# Mutating a minibinder against an ArnR1-like winged helix-turn-helix protein

The target is an ArnR1-like winged helix-turn-helix domain-containing protein from the TACK group.

Target sequence: MWWRLLKFKRSYYEIIYDILRFCVKPRRISGIAQHCNLNTVNAKKYLEELTRKGLIKKIDDSYITSEKGFEYLKAFEEFYRLLFA

Starting binder sequence: NIIAKRLWEALVAILFLFPKDGDDLDPKEIKKRQKEIKKRMKESGTSKKAIKALKKLRKAVKNGDEEKAMEAFMEAKDMILKAIEEIEEEEEQ

In silico complex, binder last:
Amino acid sequence: MWWRLLKFKRSYYEIIYDILRFCVKPRRISGIAQHCNLNTVNAKKYLEELTRKGLIKKIDDSYITSEKGFEYLKAFEEFYRLLFA
Amino acid sequence: NIIAKRLWEALVAILFLFPKDGDDLDPKEIKKRQKEIKKRMKESGTSKKAIKALKKLRKAVKNGDEEKAMEAFMEAKDMILKAIEEIEEEEEQ
């Protein structure tokens, strides 16, 4: 969210952060695509990669951030906090 | 510089959590692997170079210079990923 205030284009890792942060509660692909400003094809591609890497879990038609995904969120938040410290 | 060193440690954590497929590592093993990567980079002297790149990143961000920020980020990222790949290659032997 706050990288948009810097007007920088989102990096790959910032897109991953957006997805994982939104999915701390179970979300469906359409909501993920809308919230993260992704088309459905790209959102599916990211979600398949994140599932394969164990950062997100697919349960039925919903996605929820895994324990490994929460470690990513913590590390990313610390990185960005320090970047502006 | 303490802030740049902490940036390096956080980036190691980000990049380690991402490269491997599957969820075969628990949180304790993740922390152990992160320590191994940092130790390898300290011993090879590449940690100092990565920290210097992250100092450049902070400066570029403060100046609003997206091109320099991306360049500095990629420099640090490439060094960390190389260390991760080297450790993984040694484990496959």

All structures and outcomes here are computed predictions, unverified by experiment.

## 1. Mutant K62->W, K77->D

Binder K62 grazes target A85, and binder K77 rests against target Y13. Is this mutant predicted to bind more tightly than the starting design?

Result: No, predicted binding is weaker. Neither new residue keeps a steady contact, and binder L15 also leaves target Y13. Aspartate may be too short and polar to cover that ring, though the tryptophan could share the blame.

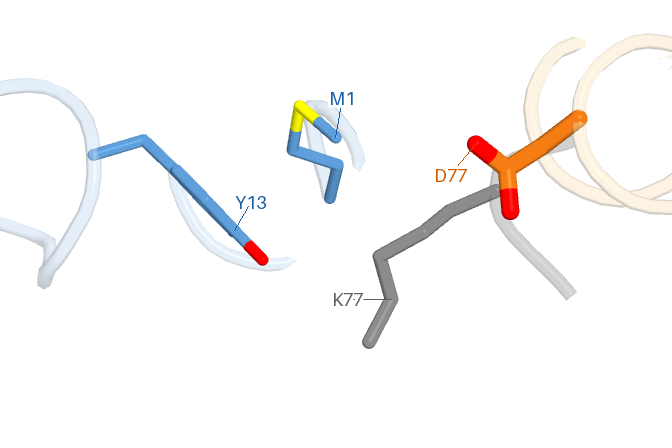
K77->D near target M1 and Y13, with the old side chain gray, the new one orange and target residues blue. These views use one predicted model apiece and draw its polar contacts as dashes; only those that persist from model to model count as bonds in the text.

## 2. Mutant D21->E, K77->L

Binder D21, in a loop, forms salt bridges with target R52 and K53, while binder K77 lies on target Y13. Does the modelled binder become less sticky?

Result: Yes, it is predicted to be less sticky. Both salt bridges vanish, and the leucine only brushes target Y13. Glutamate keeps the charge, but its extra carbon may misplace it.

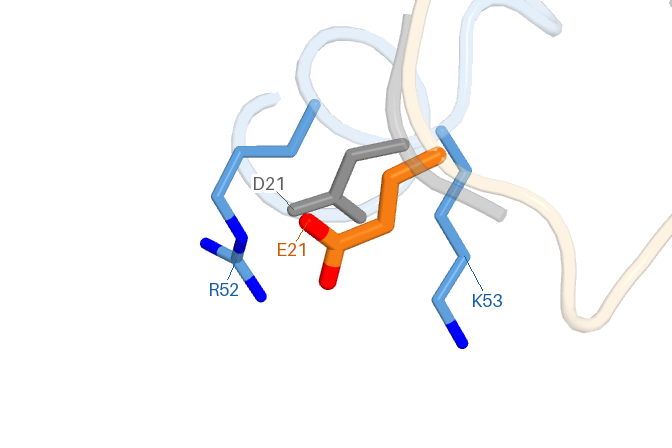
D21->E with target R52 and K53.

## 3. Mutant I30->R, M74->N

Binder I30, in helix 2, just reaches target K68, and binder M74 has no steady partner. How does this pair rate for predicted binding?

Result: Beneficial, most likely, and both mutations are kept. The arginine lies against target K68 and E71 and forms a salt bridge with E71. That long, charged reach plausibly explains the gain, although an indirect effect of the asparagine, which makes no steady contact, remains possible.

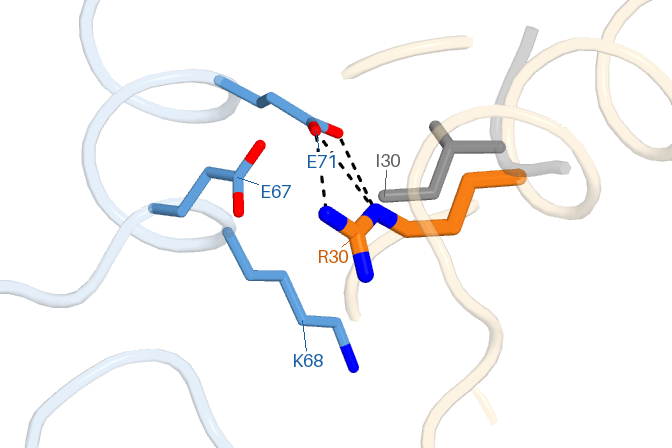
I30->R with target E67, K68 and E71.

## 4. Mutant L54->M, L57->E, E66->D

Binder L54 touches target F79, and binder L57 touches target F79 and L83. Binder E66 rests on target F8 and hydrogen-bonds to the backbone of target K9. Is modelled binding impaired?

Result: No, it is predicted to be preserved, and the best design so far stands. The methionine holds target F79, the glutamate retains only target L83, and the aspartate skims target L6 and K7. Other binder residues around F79 may cushion the loss.

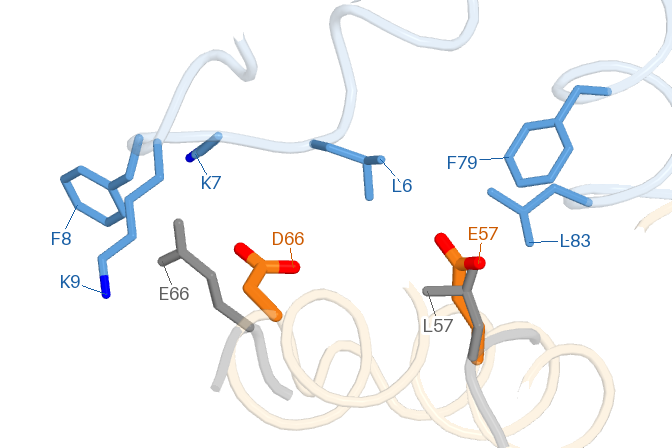
E66->D and L57->E with target L6, K7, F8, K9, F79 and L83.

## 5. Mutant A69->L, K77->L

Binder A69 sits against target F8, and binder K77 against target Y13. What is the net effect on computed binding?

Result: A predicted net loss. Binder L77 still meets target Y13, but binder L69 contacts target W3 and L6 instead of F8, and binder E66 loses its hydrogen bond. The bulk at 69 may displace the target's N-terminal segment, though K77->L has also appeared in an earlier setback.

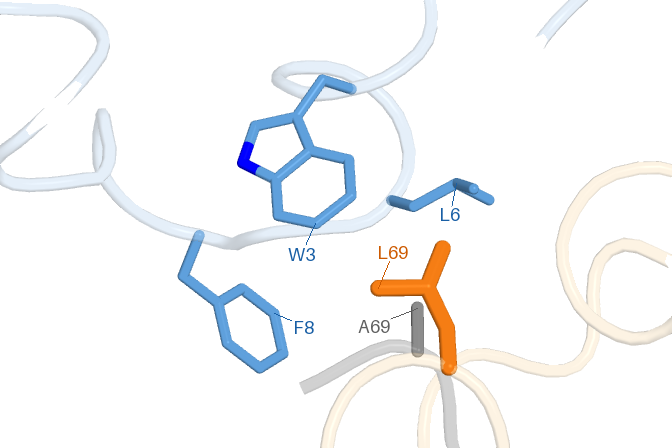
A69->L with target W3, L6 and F8.

## 6. Mutant L15->Y, L17->E

In helix 1, binder L15 touches target Y13, and binder L17 nestles among target K68, E71 and Y72. Is tighter binding expected than for the best design so far?

Result: No, predicted binding is far weaker, with no reliable placement of the binder. Glutamate would put a negative charge beside target E71, and tyrosine could crowd target Y13, but both explanations are conjecture.

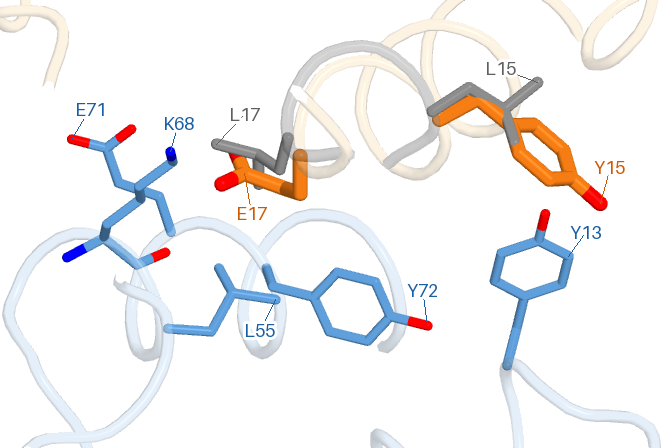
L17->E and L15->Y with target Y13, L55, K68, E71 and Y72.

## 7. Mutant L17->Y, R30->K

Binder L17 contacts target K68, E71 and Y72, and binder R30 makes the salt bridge to target E71. Does the modelled binder lose stickiness?

Result: Yes, it is predicted to be less sticky. The tyrosine trades target E71 and Y72 for target L55, and the lysine loses the salt bridge. Leucine's compact shape and arginine's reach may both matter here.

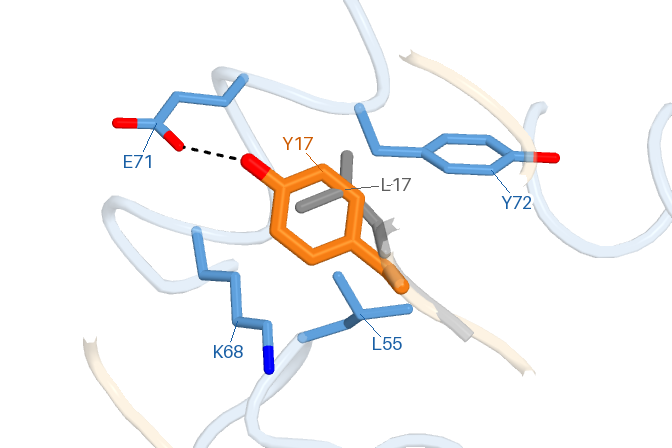
L17->Y with target L55, K68, E71 and Y72.

## 8. Mutant F18->L, E66->D

Binder F18 fits among target Y12, Y13, I16, K53, L55 and Y72, while binder E66 engages target F8 and K9. How do these mutations rate for predicted binding?

Result: Neutral, most likely, so neither is kept. The leucine still touches target Y12, Y13, I16 and Y72, suggesting that this hydrophobic site does not require a ring. The aspartate finds a substitute hydrogen bond to the backbone of target K7.

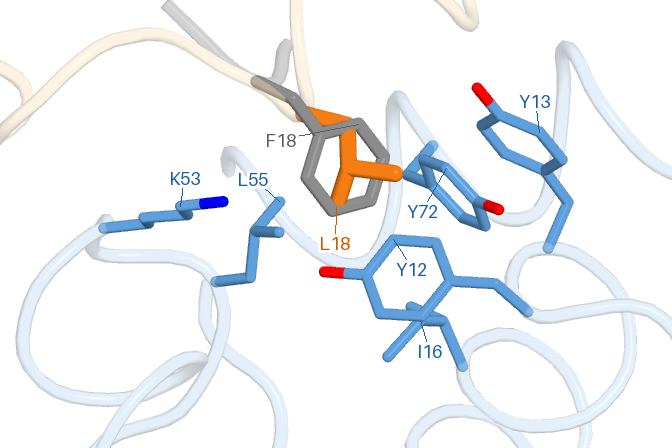
F18->L with target Y12, Y13, I16, K53, L55 and Y72.

## 9. Mutant R6->M, D65->M

Binder R6 leans on target L82 and forms a salt bridge with target E78, close to the like-charged target R81. Binder D65, in a loop, grazes target F8. Does computed binding suffer?

Result: Yes, it is predicted to be severely impaired. Neither methionine makes a steady contact, the binder shifts, and its helix 1 loses contacts with target L82, E71 and I16. Arginine may help position that helix, or aspartate may stabilize its own loop.

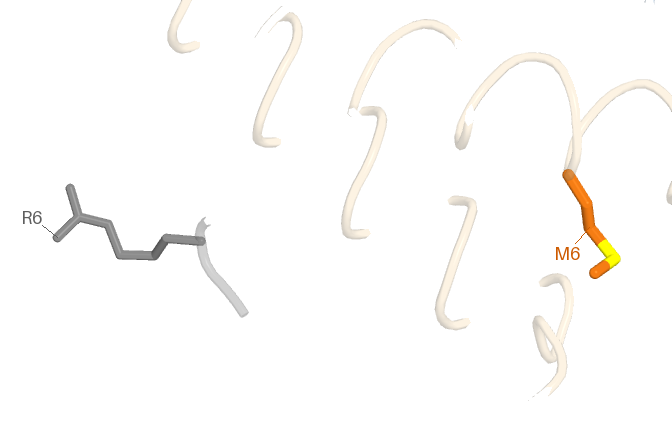
R6->M, with the old binder laid onto the new pose and no target residue close enough to draw.

## 10. Mutant D24->N, P27->L

Binder D24 brushes target K68, and binder P27 rests on target E67. What is the net effect on modelled binding?

Result: No net effect is predicted, and the mutant is set aside. The asparagine has no steady partner, while the leucine meets target E71 instead of E67. One peripheral contact seems to replace another.

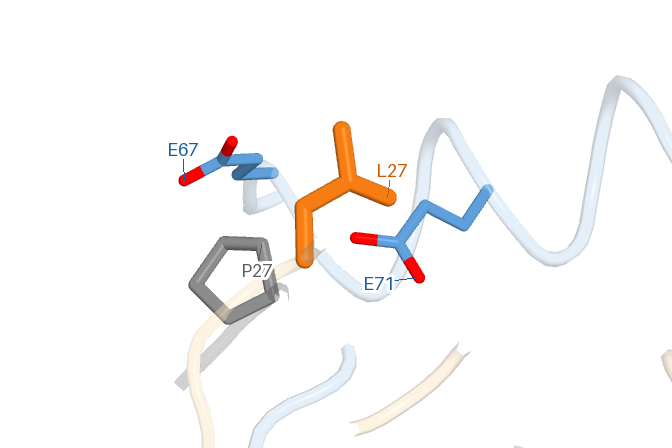
P27->L with target E67 and E71.

## 11. Mutant R6->Y, A69->K

Binder R6 engages target E78 and L82, and binder A69 adjoins target F8. Is this mutant predicted to grip more tightly than the best design so far?

Result: No, predicted binding is far weaker, and no dependable complex emerges. A rigid ring may substitute poorly for flexible arginine, and lysine, like leucine before it, may be too large at 69.

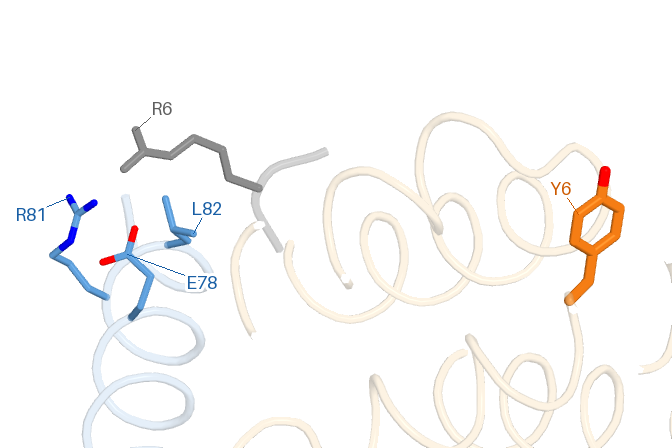
R6->Y, laid onto the earlier design's pose, with target E78, R81 and L82.

## 12. Mutant R58->Y, D65->L

Binder R58 lies on target L83 and hydrogen-bonds to the backbones of target L82 and A85. Binder D65 lightly touches target F8. Is the binder expected to become less sticky?

Result: Yes, far less sticky in the prediction, and its placement becomes uncertain. Tyrosine probably cannot match arginine's several hydrogen bonds at the end of the target's last helix. However, this is also the second large loss involving a hydrophobic residue at binder position 65.

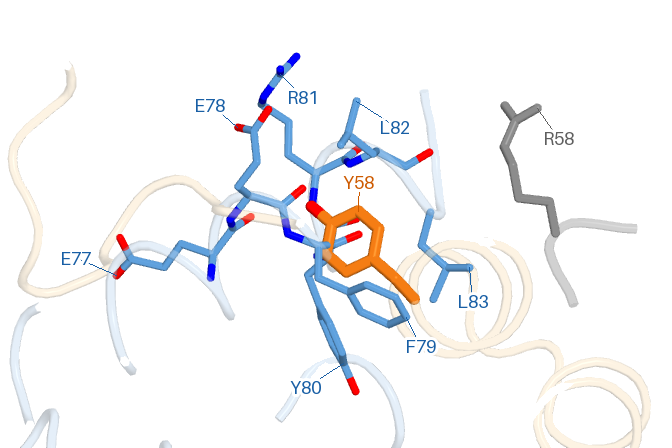
R58->Y, laid onto the earlier design's pose, with target residues E77 through L83.

## 13. Mutant D23->Y, I80->V

Neither binder D23, in a loop, nor binder I80, in helix 4, steadily touches the target. How does this pair rate for computed binding?

Result: Beneficial, most likely, and both are carried forward. The tyrosine only skims target K68, the valine makes no steady contact, and binder R6 loses its salt bridge with target E78. The contacts do not explain the gain, but that bridge appears dispensable.

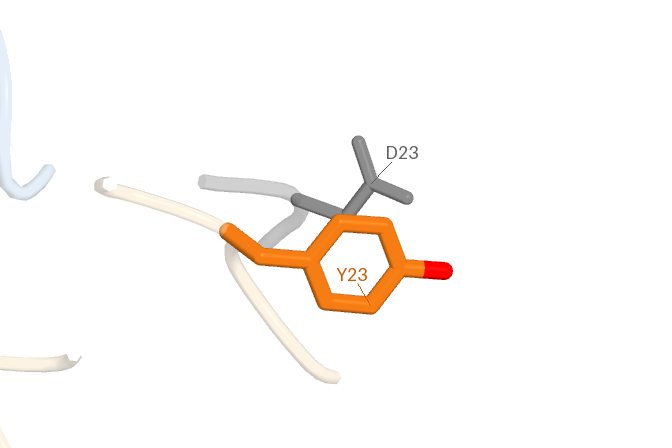
D23->Y, with no target residue close enough to draw.

## 14. Mutant L7->M, P19->S, D26->S

Binder L7 sits among target F79, L82 and L83. Binder P19 has a backbone hydrogen bond to target K53, and binder D26 has no steady partner. Is modelled binding impaired?

Result: No, it is predicted to hold level, so the best design so far stays. Methionine, similarly hydrophobic, keeps all of leucine's partners. Binder S19 only grazes target K53, and binder S26 remains unengaged.

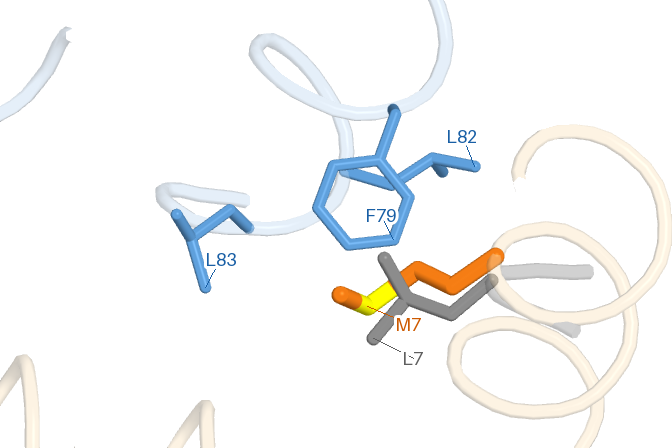
L7->M with target F79, L82 and L83.

## 15. Mutant F18->W, E66->D

In the best design so far, binder F18 rests on target L55 and Y72, and binder E66 on target F8. What is the net effect on predicted binding?

Result: A large predicted loss. The tryptophan reaches target Y12, I16, E49, L50, K53 and L55 but leaves Y72, while the aspartate only brushes the target's N-terminal segment. E66->D has appeared in two neutral mutants, so the oversized ring is the likelier cause, despite its many contacts.

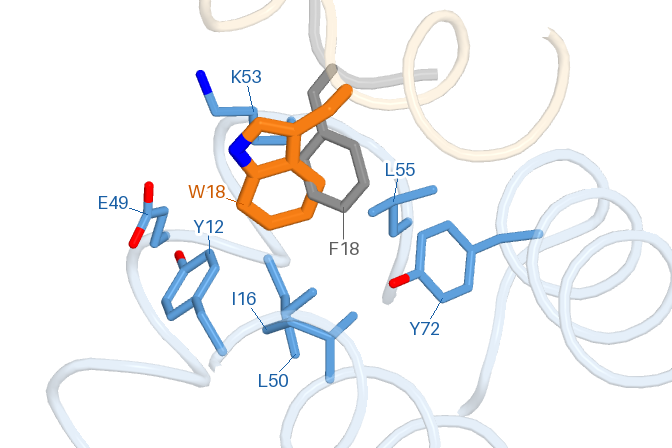
F18->W with target Y12, I16, E49, L50, K53, L55 and Y72.

## 16. Mutant A13->P, A76->V

Binder A13, in helix 1, grazes target A75, and binder A76, in helix 4, has no steady target contact. Is tighter binding expected than for the best design so far?

Result: No, predicted binding is much weaker, although the proline settles against target A75. Proline lacks the backbone hydrogen that a helix needs, so it may distort the main binding helix. The bulkier valine could also strain the fold.

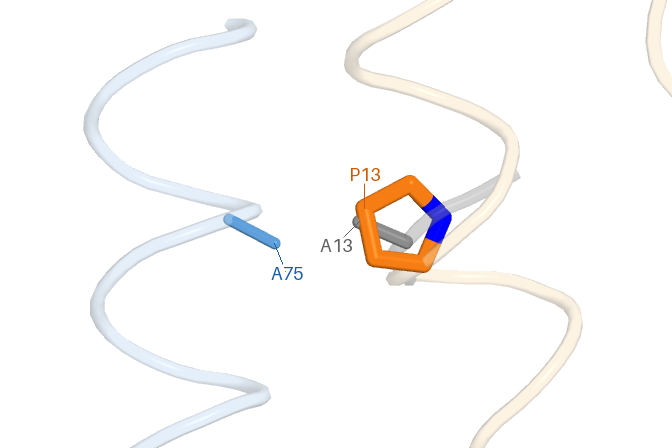
A13->P with target A75.

## 17. Mutant L7->M, L15->M, F18->Y

Binder L7 contacts target F79, L82 and L83, binder L15 contacts target Y13, and binder F18 contacts target L55 and Y72. Does the modelled binder become less sticky?

Result: Yes, it is predicted to be less sticky. Both methionines keep the old contacts. The tyrosine hydrogen-bonds to target Y12 and E49 but, like tryptophan, leaves target Y72. The new polar bonds may not repay that loss, though L15->M could contribute.

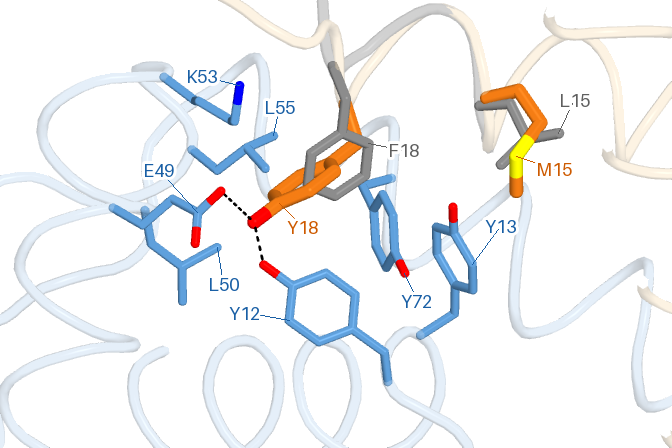
F18->Y and L15->M with target Y12, Y13, E49, L50, K53, L55 and Y72.

## 18. Mutant F18->L, P19->S, K55->R

Binder F18 lies on target L55 and Y72, binder P19 has a backbone hydrogen bond to target K53, and binder K55 has no steady partner. How do these mutations rate for predicted binding?

Result: Beneficial, most likely, and all three are kept. The leucine touches target Y13 and Y72, and its backbone hydrogen-bonds to target K53. Neither the serine nor the arginine makes a steady contact. F18->L and P19->S have each appeared in a neutral mutant, so the gain may depend on the combination or on K55->R.

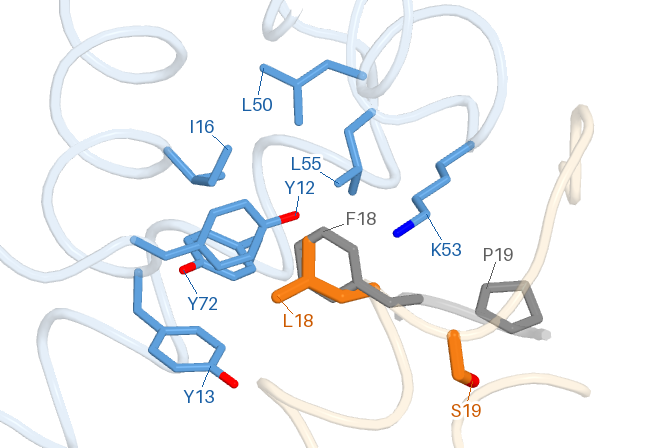
F18->L and P19->S with target Y12, Y13, I16, L50, K53, L55 and Y72.

## What the predictions favor

The best design overall is mutant 18, predicted to bind far better than the start. It carries F18->L, P19->S, D23->Y, I30->R, K55->R, M74->N and I80->V.

Final binder sequence: NIIAKRLWEALVAILFLLSKDGYDLDPKERKKRQKEIKKRMKESGTSKKAIKALRKLRKAVKNGDEEKAMEAFNEAKDMVLKAIEEIEEEEEQ

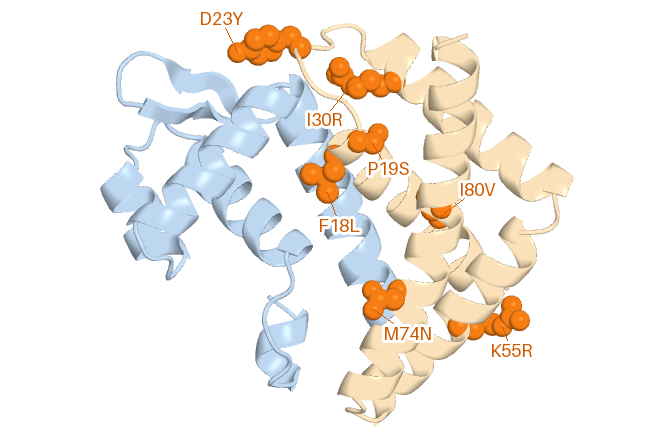
The final complex, with the target pale blue, the binder pale orange and side chains that differ from the start as orange spheres.

The predictions favor hydrophobic coverage of two target patches. Binder I3, L7, A10, L11, L54, L57 and V61 cover the patch around target F79, L82 and L83. Binder L15, L17 and L18 meet the one around target Y13 and Y72, while binder I14 and F73 span both. Leucine suits binder position 17, and leucine or phenylalanine suits 18.

At the rim, the predictions favor long, positively charged binder side chains: R30 for target E71, R58 for the target's C-terminal backbone, R6 along target L82 and K77 along target Y13. Small binder A69 suits target F8, and D65 is best retained.

Because mutations come in groups, the warnings are tentative. The predictions argue against tryptophan or tyrosine at binder position 18, glutamate or tyrosine at 17, bulk at 69 and proline at 13 in the main binding helix.